The target is a VOC domain-containing protein, and the binder is an antibody Fv, a pair of heavy and light variable domains.

Target sequence: MNIARLDHLVLTVTDIQRSCDFYERVLGFGITSFEENRKALTFGNQKINLHEAGKEFEPKAKAPIPGSADLCFIAKEPLDDVVTHLRNLAIPIEEGPVVCTGATSSILSVYIRDPDENLIEISNEIKK

Starting design: VH: QITLKESGPTLVKPTQTLTLTCTVSGFSLTRNSIHWIRQPPGKALEWLGVILLRTPNVYNAAFMSRLTITKDNSKNQVVLTMNNMDPVDTATYYCARADLILLSLAYWGQGTLVTVSS VL: DIQMTQSPSSLSASVGDRVTITCKASQDILSFLAWYQQKPGKAPKLLIYDGKKRVTGVPDRFSGSGYGTDFTFTISSLQPEDIATYFCQQNFTGLRTFGQGTKLEIK

In silico complex, binder last:
Amino acid sequence: MNIARLDHLVLTVTDIQRSCDFYERVLGFGITSFEENRKALTFGNQKINLHEAGKEFEPKAKAPIPGSADLCFIAKEPLDDVVTHLRNLAIPIEEGPVVCTGATSSILSVYIRDPDENLIEISNEIKK
Amino acid sequence: QITLKESGPTLVKPTQTLTLTCTVSGFSLTRNSIHWIRQPPGKALEWLGVILLRTPNVYNAAFMSRLTITKDNSKNQVVLTMNNMDPVDTATYYCARADLILLSLAYWGQGTLVTVSS
Amino acid sequence: DIQMTQSPSSLSASVGDRVTITCKASQDILSFLAWYQQKPGKAPKLLIYDGKKRVTGVPDRFSGSGYGTDFTFTISSLQPEDIATYFCQQNFTGLRTFGQGTKLEIK
């Protein structure tokens, strides 16, 4: 078996609108609705579907807990522009800039928290 | 109020291991990294290393073979261990923390002088 | 490792003079550079972050400029209380390298 990619994941959040506002404002994600009352975050050719805690759609994860995710996103902007953007929004940077191991290369990363205290890594790939 | 304070021996003999403790107050070590810096008398600041939250510690290459930084979050303590001390390691040792908006070292301890001699 | 070359190593100037200190990085560090003032017997104090931004409460006579590898710190009109050693520091990769320092004296 040869899996090509992760197509999407589900993030369980305390408040759908609060999470949409954060990801749109802070990360520039698009917000889409599907299947009448479902919300998704969109970026590049990827998506993250949202469930509200206690109102998850079935079938669901066994323990769909807000704040349980660690996510890494590759930014197109240089990392100092990312830092300036975060600073202008008064978002604390918990760690970084630091060199980390990415999926295909070393990455230069900063770390922040989303409204449910999920860990969000924002990175540039480091070219050889 | 954010404070950092270095403590430990002020005199160490050559070849011995130095252990210094940074005690912090006003913030959590689960959300903040601590740096160690030293300054030989009359000389430049030397960054020694940082204990990070989720990535491996980063050390200055010149010291990494004999330098270890550890922490105990429940005690609000960060510990510097430096093996095989030499008189050239005589310096004031500081612990410091970055501001999470500015990303630069905004908070410093007062420093502690460590003399290495027989 | 990223090396920071700071110049001059020492400087003597009169009150009211314009003072300029330079710092050069061995590789591109974007804007991840800070300037510190250190008075004798005290810990360093952060003055400038992000290459050019003043910390709140730092007098307007202190400024920074530059991007990438070449950075400049300026005191527009030297005051007696500015006697100190000044350091640049990069924070690009989690490793934090200080320049050698510039000892500033007033004639």
């Amino acid at each position: 078996m040869n899996i090509a990619r992760l197509d999407h994941l589900v993030l369980t959040v305390t408040d759908i609108q609060r999470s949409c506002d954060f990801y749109e404002r802070v990360l520039g994600f698009g917000i889409t609705s599907f299947e009448e009352n479902r919300k998704a975050l969109t970026f590049g050719n990827q998506k993250i579907n949202l469930h509200e805690a206690g109102k998850e759609f079935e079938p669901k994860a066994k323990a769909p807990i807000p704040g349980s995710a660690d996510l890494c996103f590759i930014a197109k902007e240089p990392l100092d522009d990312v830092v300036t953007h975060l600073r202008n929004l008064a978002i604390p940077i918990e760690e970084g800039p630091v060199v980390c191991t990415g999926a295909t290369s070393s990455i230069l990363s900063v770390y922040i928290r989303d409204p449910d205290e999920n860990l969000i890594e924002i990175s540039n790939e480091i070219k050889k | 109020q954010i404070t950092l304070k270095e403590s430990g021996p002020t005199l160490v003999k050559p070849t011995q291991t130095l252990t210094l403790t940074c005690t912090v107050s006003g913030f959590s070590l689960t959300r903040n990294s601590i740096h160690w810096i030293r300054q030989p008398p009359g000389k430049a600041l030397e960054w020694l290393g940082v204990i990070l939250l989720r990535t491996p510690n980063v050390y200055n290459a010149a010291f990494m073979s004999r330098l270890t930084i550890t922490k105990d979050n429940s005690k609000n303590q960060v510990v510097l261990t430096m093996n095989n001390m030499d008189p050239v390691d005589t310096a004031t040792y500081y612990c410091a923390r970055a501001d999470l908006i500015l990303l630069s070292l905004a908070y410093w301890g007062q420093g502690t002088l460590v003399t290495v001699s027989s | 490792d990223i090396q920071m070359t700071q110049s001059p190593s020492s400087l003597s100037a009169s009150v009211g003079d314009r003072v300029t200190i330079t710092c050069k990085a061995s590789q591109d560090i974007l804007s991840f550079l800070a300037w510190y003032q250190q008075k004798p017997g005290k810990a360093p104090k952060l003055l400038i972050y992000d290459g050019k931004k003043r910390v709140t409460g730092v007098p307007d006579r202190f400024s920074g400029s530059g991007y990438g590898t070449d950075f400049t710190f300026t005191i527009s009109s030297l005051q007696p209380e500015d006697i100190a050693t000044y350091f640049c520091q990069q924070n690009f990769t989690g490793l934090r390298t200080f320049g050698q320092g510039t000892k500033l004296e007033i004639k």

The site runs from a helix bearing D80, V83 and R87, through a loop spanning A90 to P97, onto strands that include V98, L108, Y111 and L119. Target residues have no prefix, while H: and L: mark the antibody's heavy and light chains, each numbered sequentially. All structures and binding effects here are computed, and would need experiments to confirm them. Each design is compared with the reference, the best so far, beginning with the starting design.

## Design 1: L:F92L

Which is predicted to bind more tightly, the L:F92L variant or the reference?

Result: Neither; they look equivalent. Phenylalanine and leucine both rest against target L108 from CDR-L3, so this contact doesn't seem to need an aromatic ring. The reference stays.

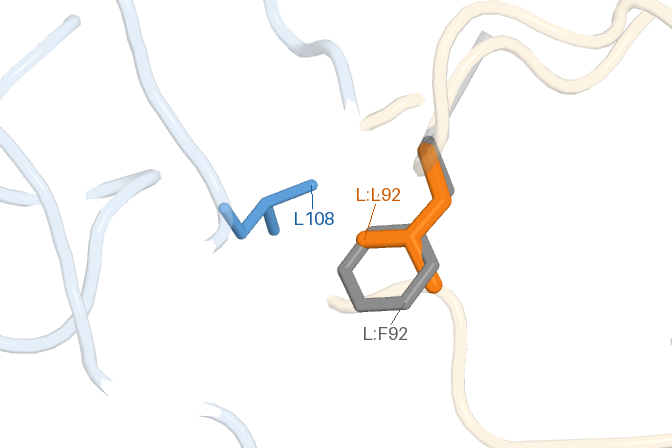
L:F92L beside target L108, with the old side chain in gray, the new one in orange and the target in blue. The close-ups each come from a single predicted structure, whose polar contacts are dashed; some don't hold up in repeat predictions, and the text doesn't count them.

## Design 2: L:L30H and L:S31K

What happens to binding if we go with L:L30H and L:S31K?

Result: Predicted binding gets far weaker. In the reference, both CDR-L1 residues meet target D80, the leucine by packing and the serine through a hydrogen bond. The variant cannot be placed reliably on the target, so its contacts are unknown, and neither change can be blamed alone. Both are dropped.

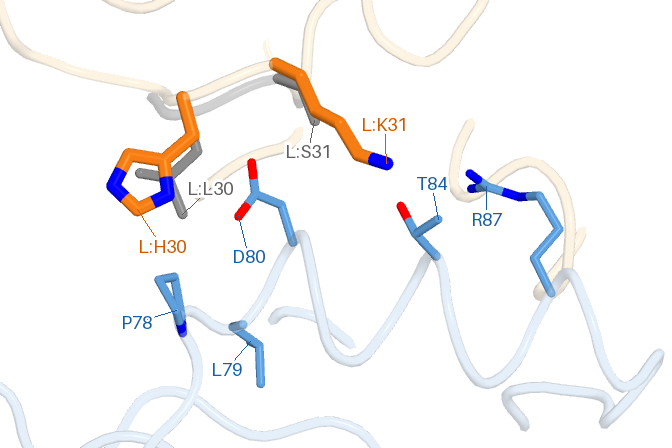
L:L30H and L:S31K laid onto the reference pose, near target L79, D80 and T84.

## Design 3: H:R54H

Would the antibody bind better or worse after H:R54H?

Result: Better, by prediction. The CDR-H2 arginine forms a salt bridge with target E94, but also sits near the positively charged R113. Histidine keeps the packing against Y111 and L119, hydrogen bonds to E94, and adds packing and a backbone hydrogen bond with E95. Being mostly neutral, it probably eases repulsion while still serving the acidic loop. This becomes the reference.

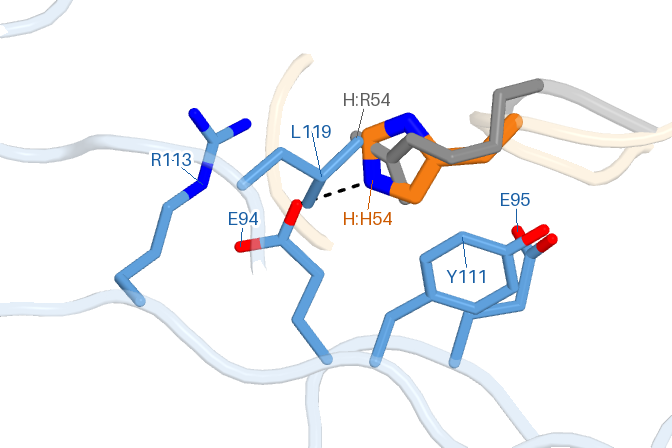
H:R54H among target E94, E95, Y111, R113 and L119.

## Design 4: L:L30Q

What's the likely effect of L:L30Q?

Result: Likely a loss in binding. Glutamine lies against target D80 as leucine does, and even adds a hydrogen bond to its backbone, so the contacts don't explain the loss. Perhaps pulling a polar amide out of water costs more than that bond repays. Leucine stays.

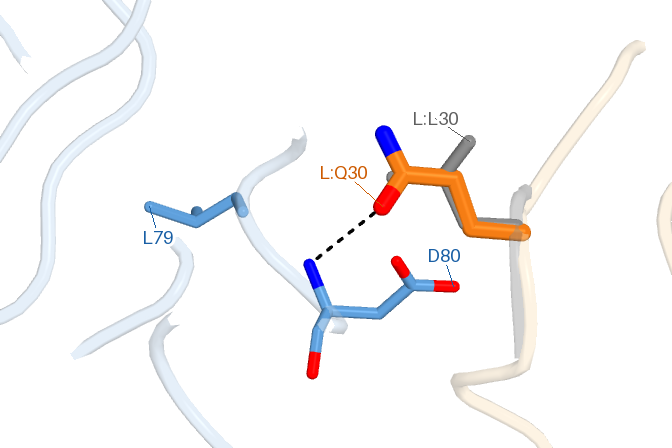
L:L30Q next to target L79 and D80.

## Design 5: H:L100Q

Compare H:L100Q with the reference: which binds the target more tightly?

Result: The H:L100Q variant is predicted to. This CDR-H3 position keeps its packing on target P92 and I93 and its backbone-to-backbone hydrogen bond with I93, but stops pressing against E94. Removing a greasy group from beside that acid may help. Elsewhere, L:S31 gains packing with D80, and L:F32 with L79. The change is carried forward.

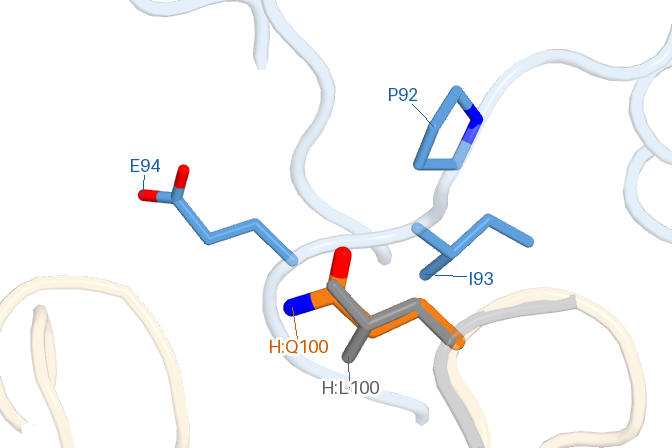
H:L100Q alongside target P92, I93 and E94.

## Design 6: L:L30W

What happens to binding with L:L30W?

Result: Nothing really; the prediction is roughly unchanged. Tryptophan reaches beyond target D80 to L79 and L108, while neighboring L:F32 loses its own contact with L79. The larger ring may simply trade one contact for another. The reference stands.

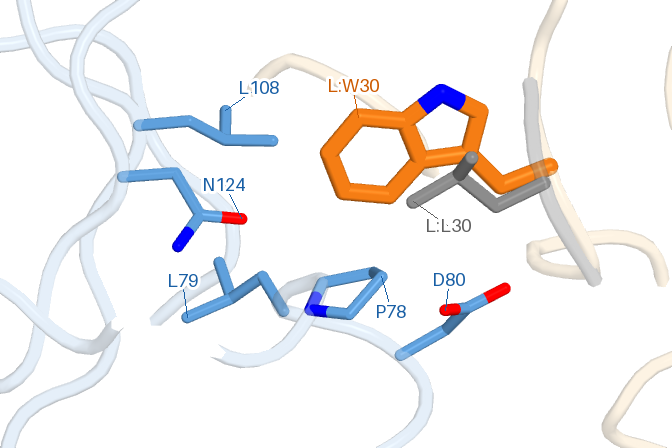
L:L30W with target L79, D80 and L108 nearby.

## Design 7: H:I101W

Would binding be better or worse after H:I101W?

Result: Worse, the prediction suggests. Both CDR-H3 residues make a backbone hydrogen bond to target R87 and lie against R87 and A90, so the local contacts offer no explanation. Farther off, H:T55 loses its backbone hydrogen bond to E95, hinting that the bulky ring shifts the fit. The change is set aside.

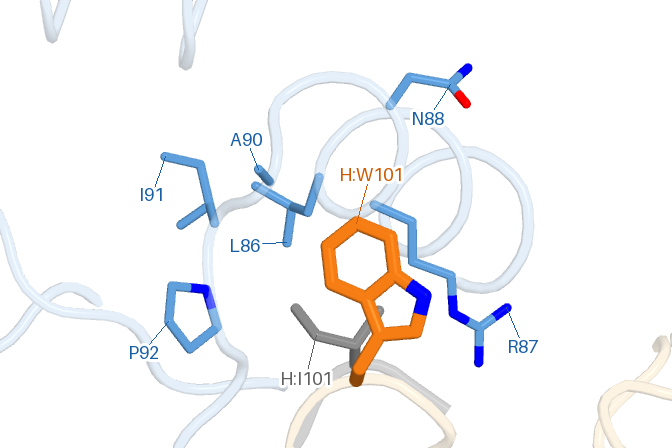
H:I101W near target R87, A90 and P92.

## Design 8: L:F92L

What's the likely effect of L:F92L, now that the reference carries H:R54H and H:L100Q?

Result: Likely no real change. Leucine again takes over the contact with target L108, and extra packing between L:D50 and R87 brings no evident benefit. Phenylalanine remains.

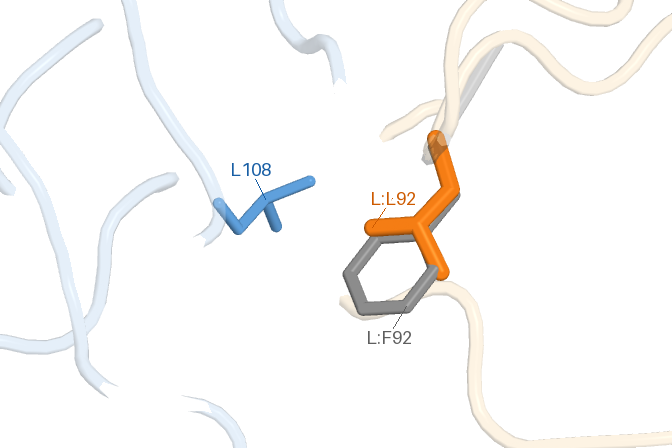
L:F92L facing target L108.

## Design 9: H:L52R

Which should bind more tightly, the H:L52R variant or the reference?

Result: The reference, as modelled. Arginine preserves this CDR-H2 position's packing on target E95 and V98 and adds a salt bridge to E95. However, H:T55 loses its backbone hydrogen bond to E95 and its contact with Y111. Accommodating a long, charged side chain may cost more than the new bridge earns, and the change is dropped.

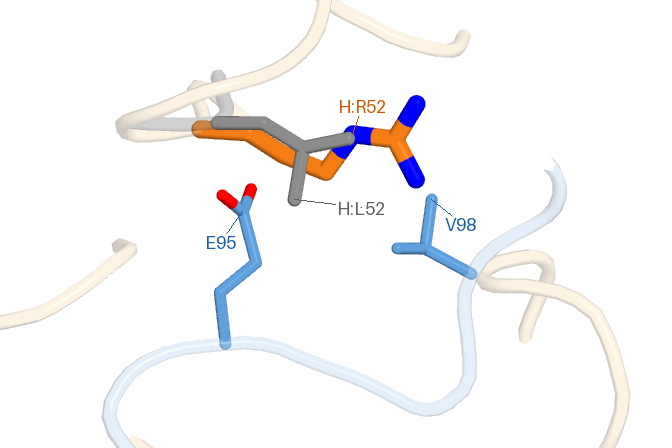
H:L52R beside target E95 and V98.

## Design 10: L:R96H

What happens to binding if we choose L:R96H?

Result: It is expected to stay about the same. The CDR-L3 arginine only grazes target G96, and histidine makes no lasting contact, so there seems little to lose. The reference is kept.

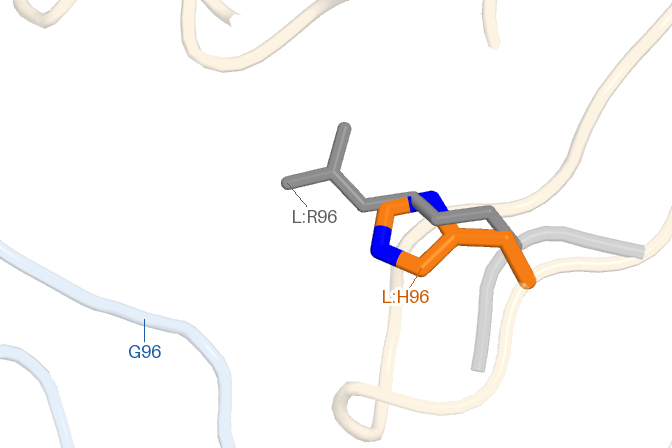
L:R96H shown with target G96.

## Design 11: L:F32I

Would the antibody bind better or worse with L:F32I?

Result: Worse, by prediction. The CDR-L1 phenylalanine spans target L79, D80, V83 and P97, linking the helix to the loop. Isoleucine merely brushes P97, and L:S31 loses its packing on D80 too. Being hydrophobic is apparently not enough without the ring's reach. Phenylalanine stays.

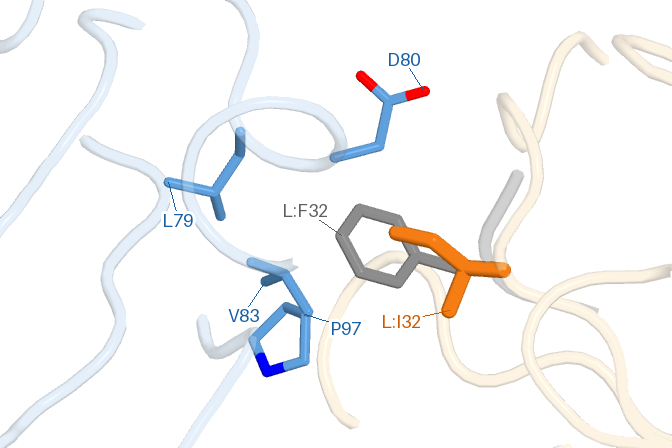
L:F32I among target L79, D80, V83 and P97.

## Design 12: H:L53P and H:L102I

What's the likely effect of pairing H:L53P with H:L102I?

Result: Likely a loss in binding. H:L53 rests on target E94 and makes a backbone hydrogen bond to E95. Proline, which has no backbone NH to donate, only packs against E95, and H:T55 also loses its backbone bond there. In CDR-H3, H:L102I turns a glancing contact with R87 into a backbone hydrogen bond. Proline is the more plausible culprit, though the pair doesn't isolate it. Neither is kept.

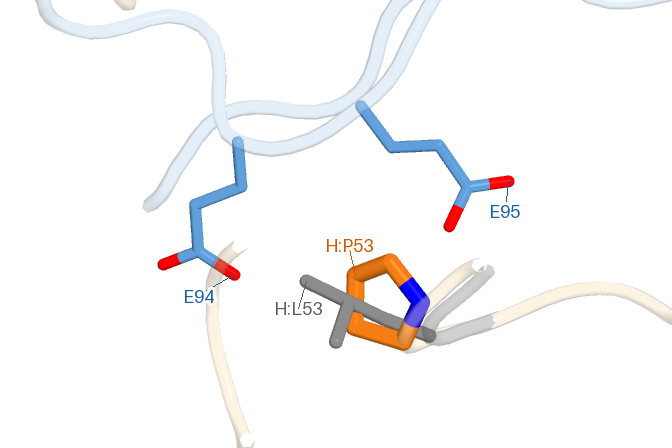
H:L53P next to target E94 and E95.

## Design 13: H:I101L and L:N91Y

Compare the variant carrying H:I101L and L:N91Y with the reference: which binds more tightly?

Result: The variant is predicted to. Leucine keeps isoleucine's backbone hydrogen bond to target R87 and its packing on R87 and A90. In CDR-L3, tyrosine skims P97 just as asparagine does. These contacts don't explain the gain, and neither change can take sole credit. Both enter the reference.

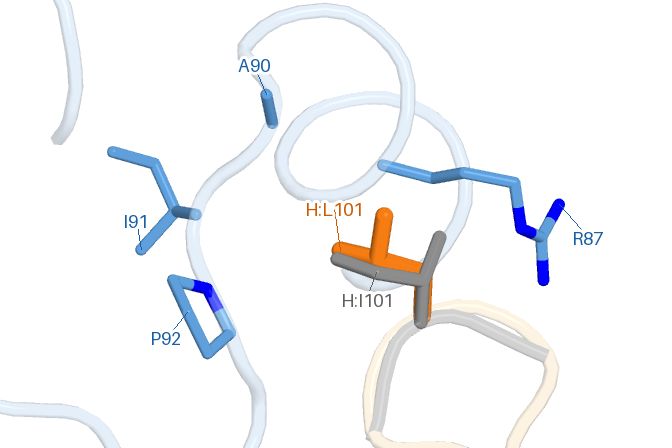
H:I101L near target R87, A90, I91 and P92.

## Design 14: H:T55V and L:D50E

What happens to binding if we combine H:T55V and L:D50E?

Result: Very little, as computed. Valine gives up threonine's hydrogen bonds to target E95 and settles against V98 and C100, while H:S33 picks up a hydrogen bond to E95. In CDR-L2, glutamate retains the salt bridge to R87 and adds a hydrogen bond to T84. Gains and losses may cancel, and the reference stands.

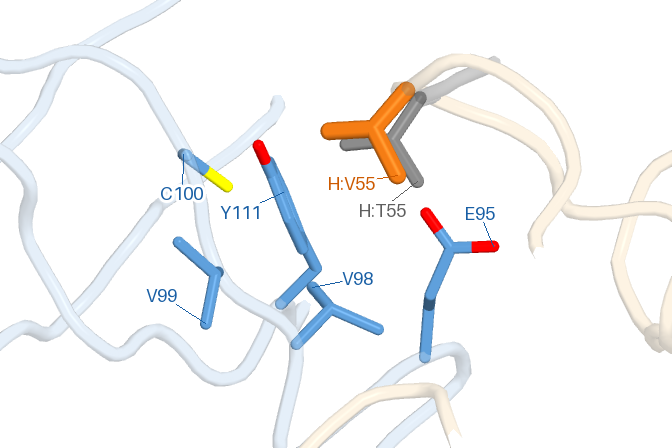
H:T55V with target E95, V98 and C100.

## Design 15: L:D50E

Would binding be better or worse after L:D50E alone?

Result: Neither; it is expected to be similar. The longer acid again pairs with target R87 and reaches T84, with no clear reward. That suggests H:T55V is also roughly neutral in the previous design. Aspartate stays.

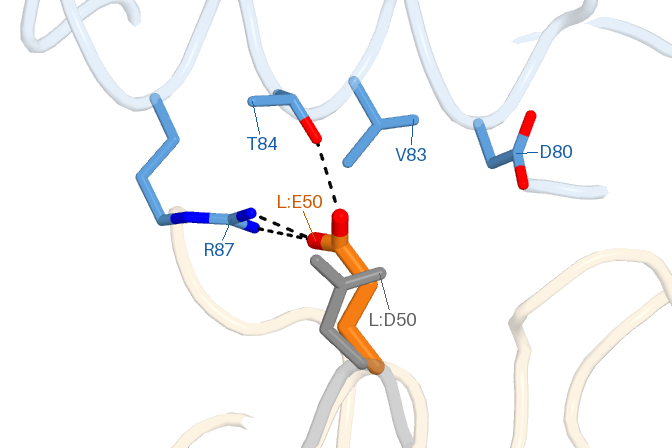
L:D50E by target D80, V83, T84 and R87.

## Design 16: H:L52A and L:G94A

What's the likely effect of H:L52A together with L:G94A?

Result: Likely no real change. Trimming H:L52 removes most of its contact with target E95 and V98, though H:L53 gains packing on E95 and may compensate. In CDR-L3, glycine and alanine both make only faint contact with P97 and V98. Neither change is adopted.

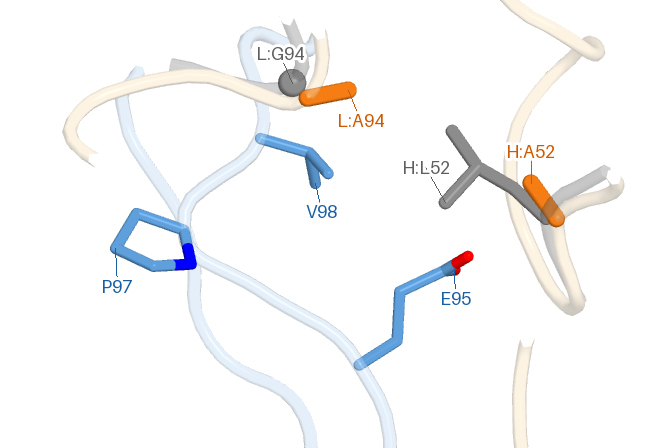
H:L52A and L:G94A around target E95, P97 and V98.

## Design 17: H:L52Q

Which is predicted to bind more tightly, H:L52Q or the reference?

Result: Neither; they come out alike. Glutamine holds the contact with target E95 but lets go of V98, again suggesting that leucine's packing there contributes little. The reference is unchanged.

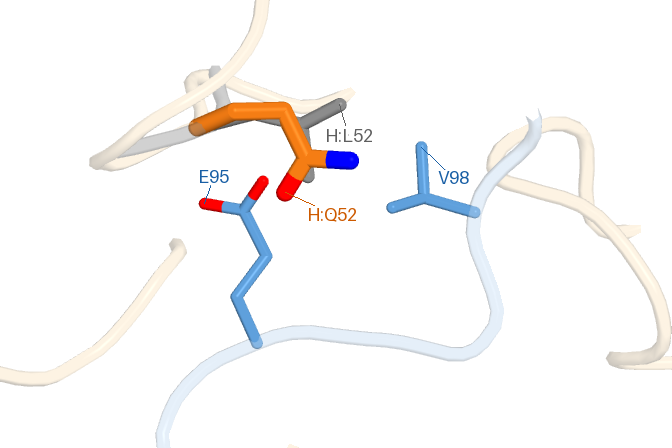
H:L52Q beside target E95 and V98.

## What this target wants

The best of the series is design 13, carrying H:R54H, H:L100Q, H:I101L and L:N91Y. It is predicted to bind far better than the start, with a confidently modelled interface.

Final design: VH: QITLKESGPTLVKPTQTLTLTCTVSGFSLTRNSIHWIRQPPGKALEWLGVILLHTPNVYNAAFMSRLTITKDNSKNQVVLTMNNMDPVDTATYYCARADQLLLSLAYWGQGTLVTVSS VL: DIQMTQSPSSLSASVGDRVTITCKASQDILSFLAWYQQKPGKAPKLLIYDGKKRVTGVPDRFSGSGYGTDFTFTISSLQPEDIATYFCQQYFTGLRTFGQGTKLEIK

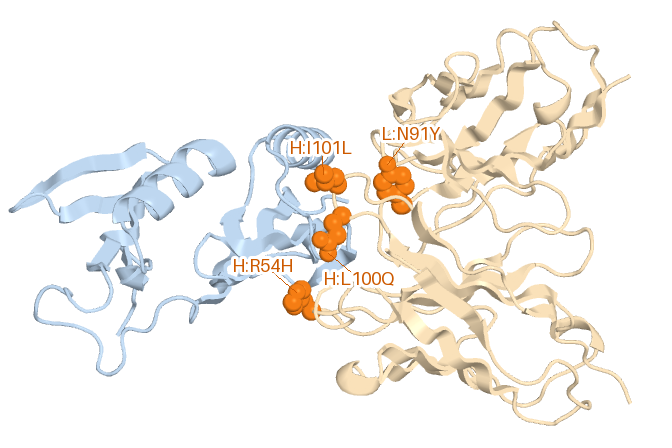
The final complex, with the target in pale blue, the antibody in pale orange and side chains that differ from the start as orange spheres.

Along the target's acidic loop, the predictions favor hydrogen bonding over added positive charge. H:R31 keeps its salt bridges to E94 and E117, but histidine beats arginine at H:54, near target R113. Glutamine beats leucine at H:100, whose backbone pairs with I93. H:L53 supplies another backbone bond, to E95, so proline there looks risky.

Along the helix, they favor well-fitted nonpolar side chains: phenylalanine at L:32, leucine or tryptophan over glutamine at L:30, and an aliphatic residue over tryptophan at H:101. Leucine there is favored as a pair with tyrosine at L:91. Either acid at L:50 can partner R87. The L:L30 and L:S31 pair against D80 is worth preserving, since replacing it with histidine and lysine gives the largest predicted loss.

There is more freedom at L:92, L:94, L:96 and H:55, and at H:52 provided arginine is avoided. An extra salt bridge or hydrogen bond does not by itself improve predicted binding here, so check what each change does to its neighbors as well.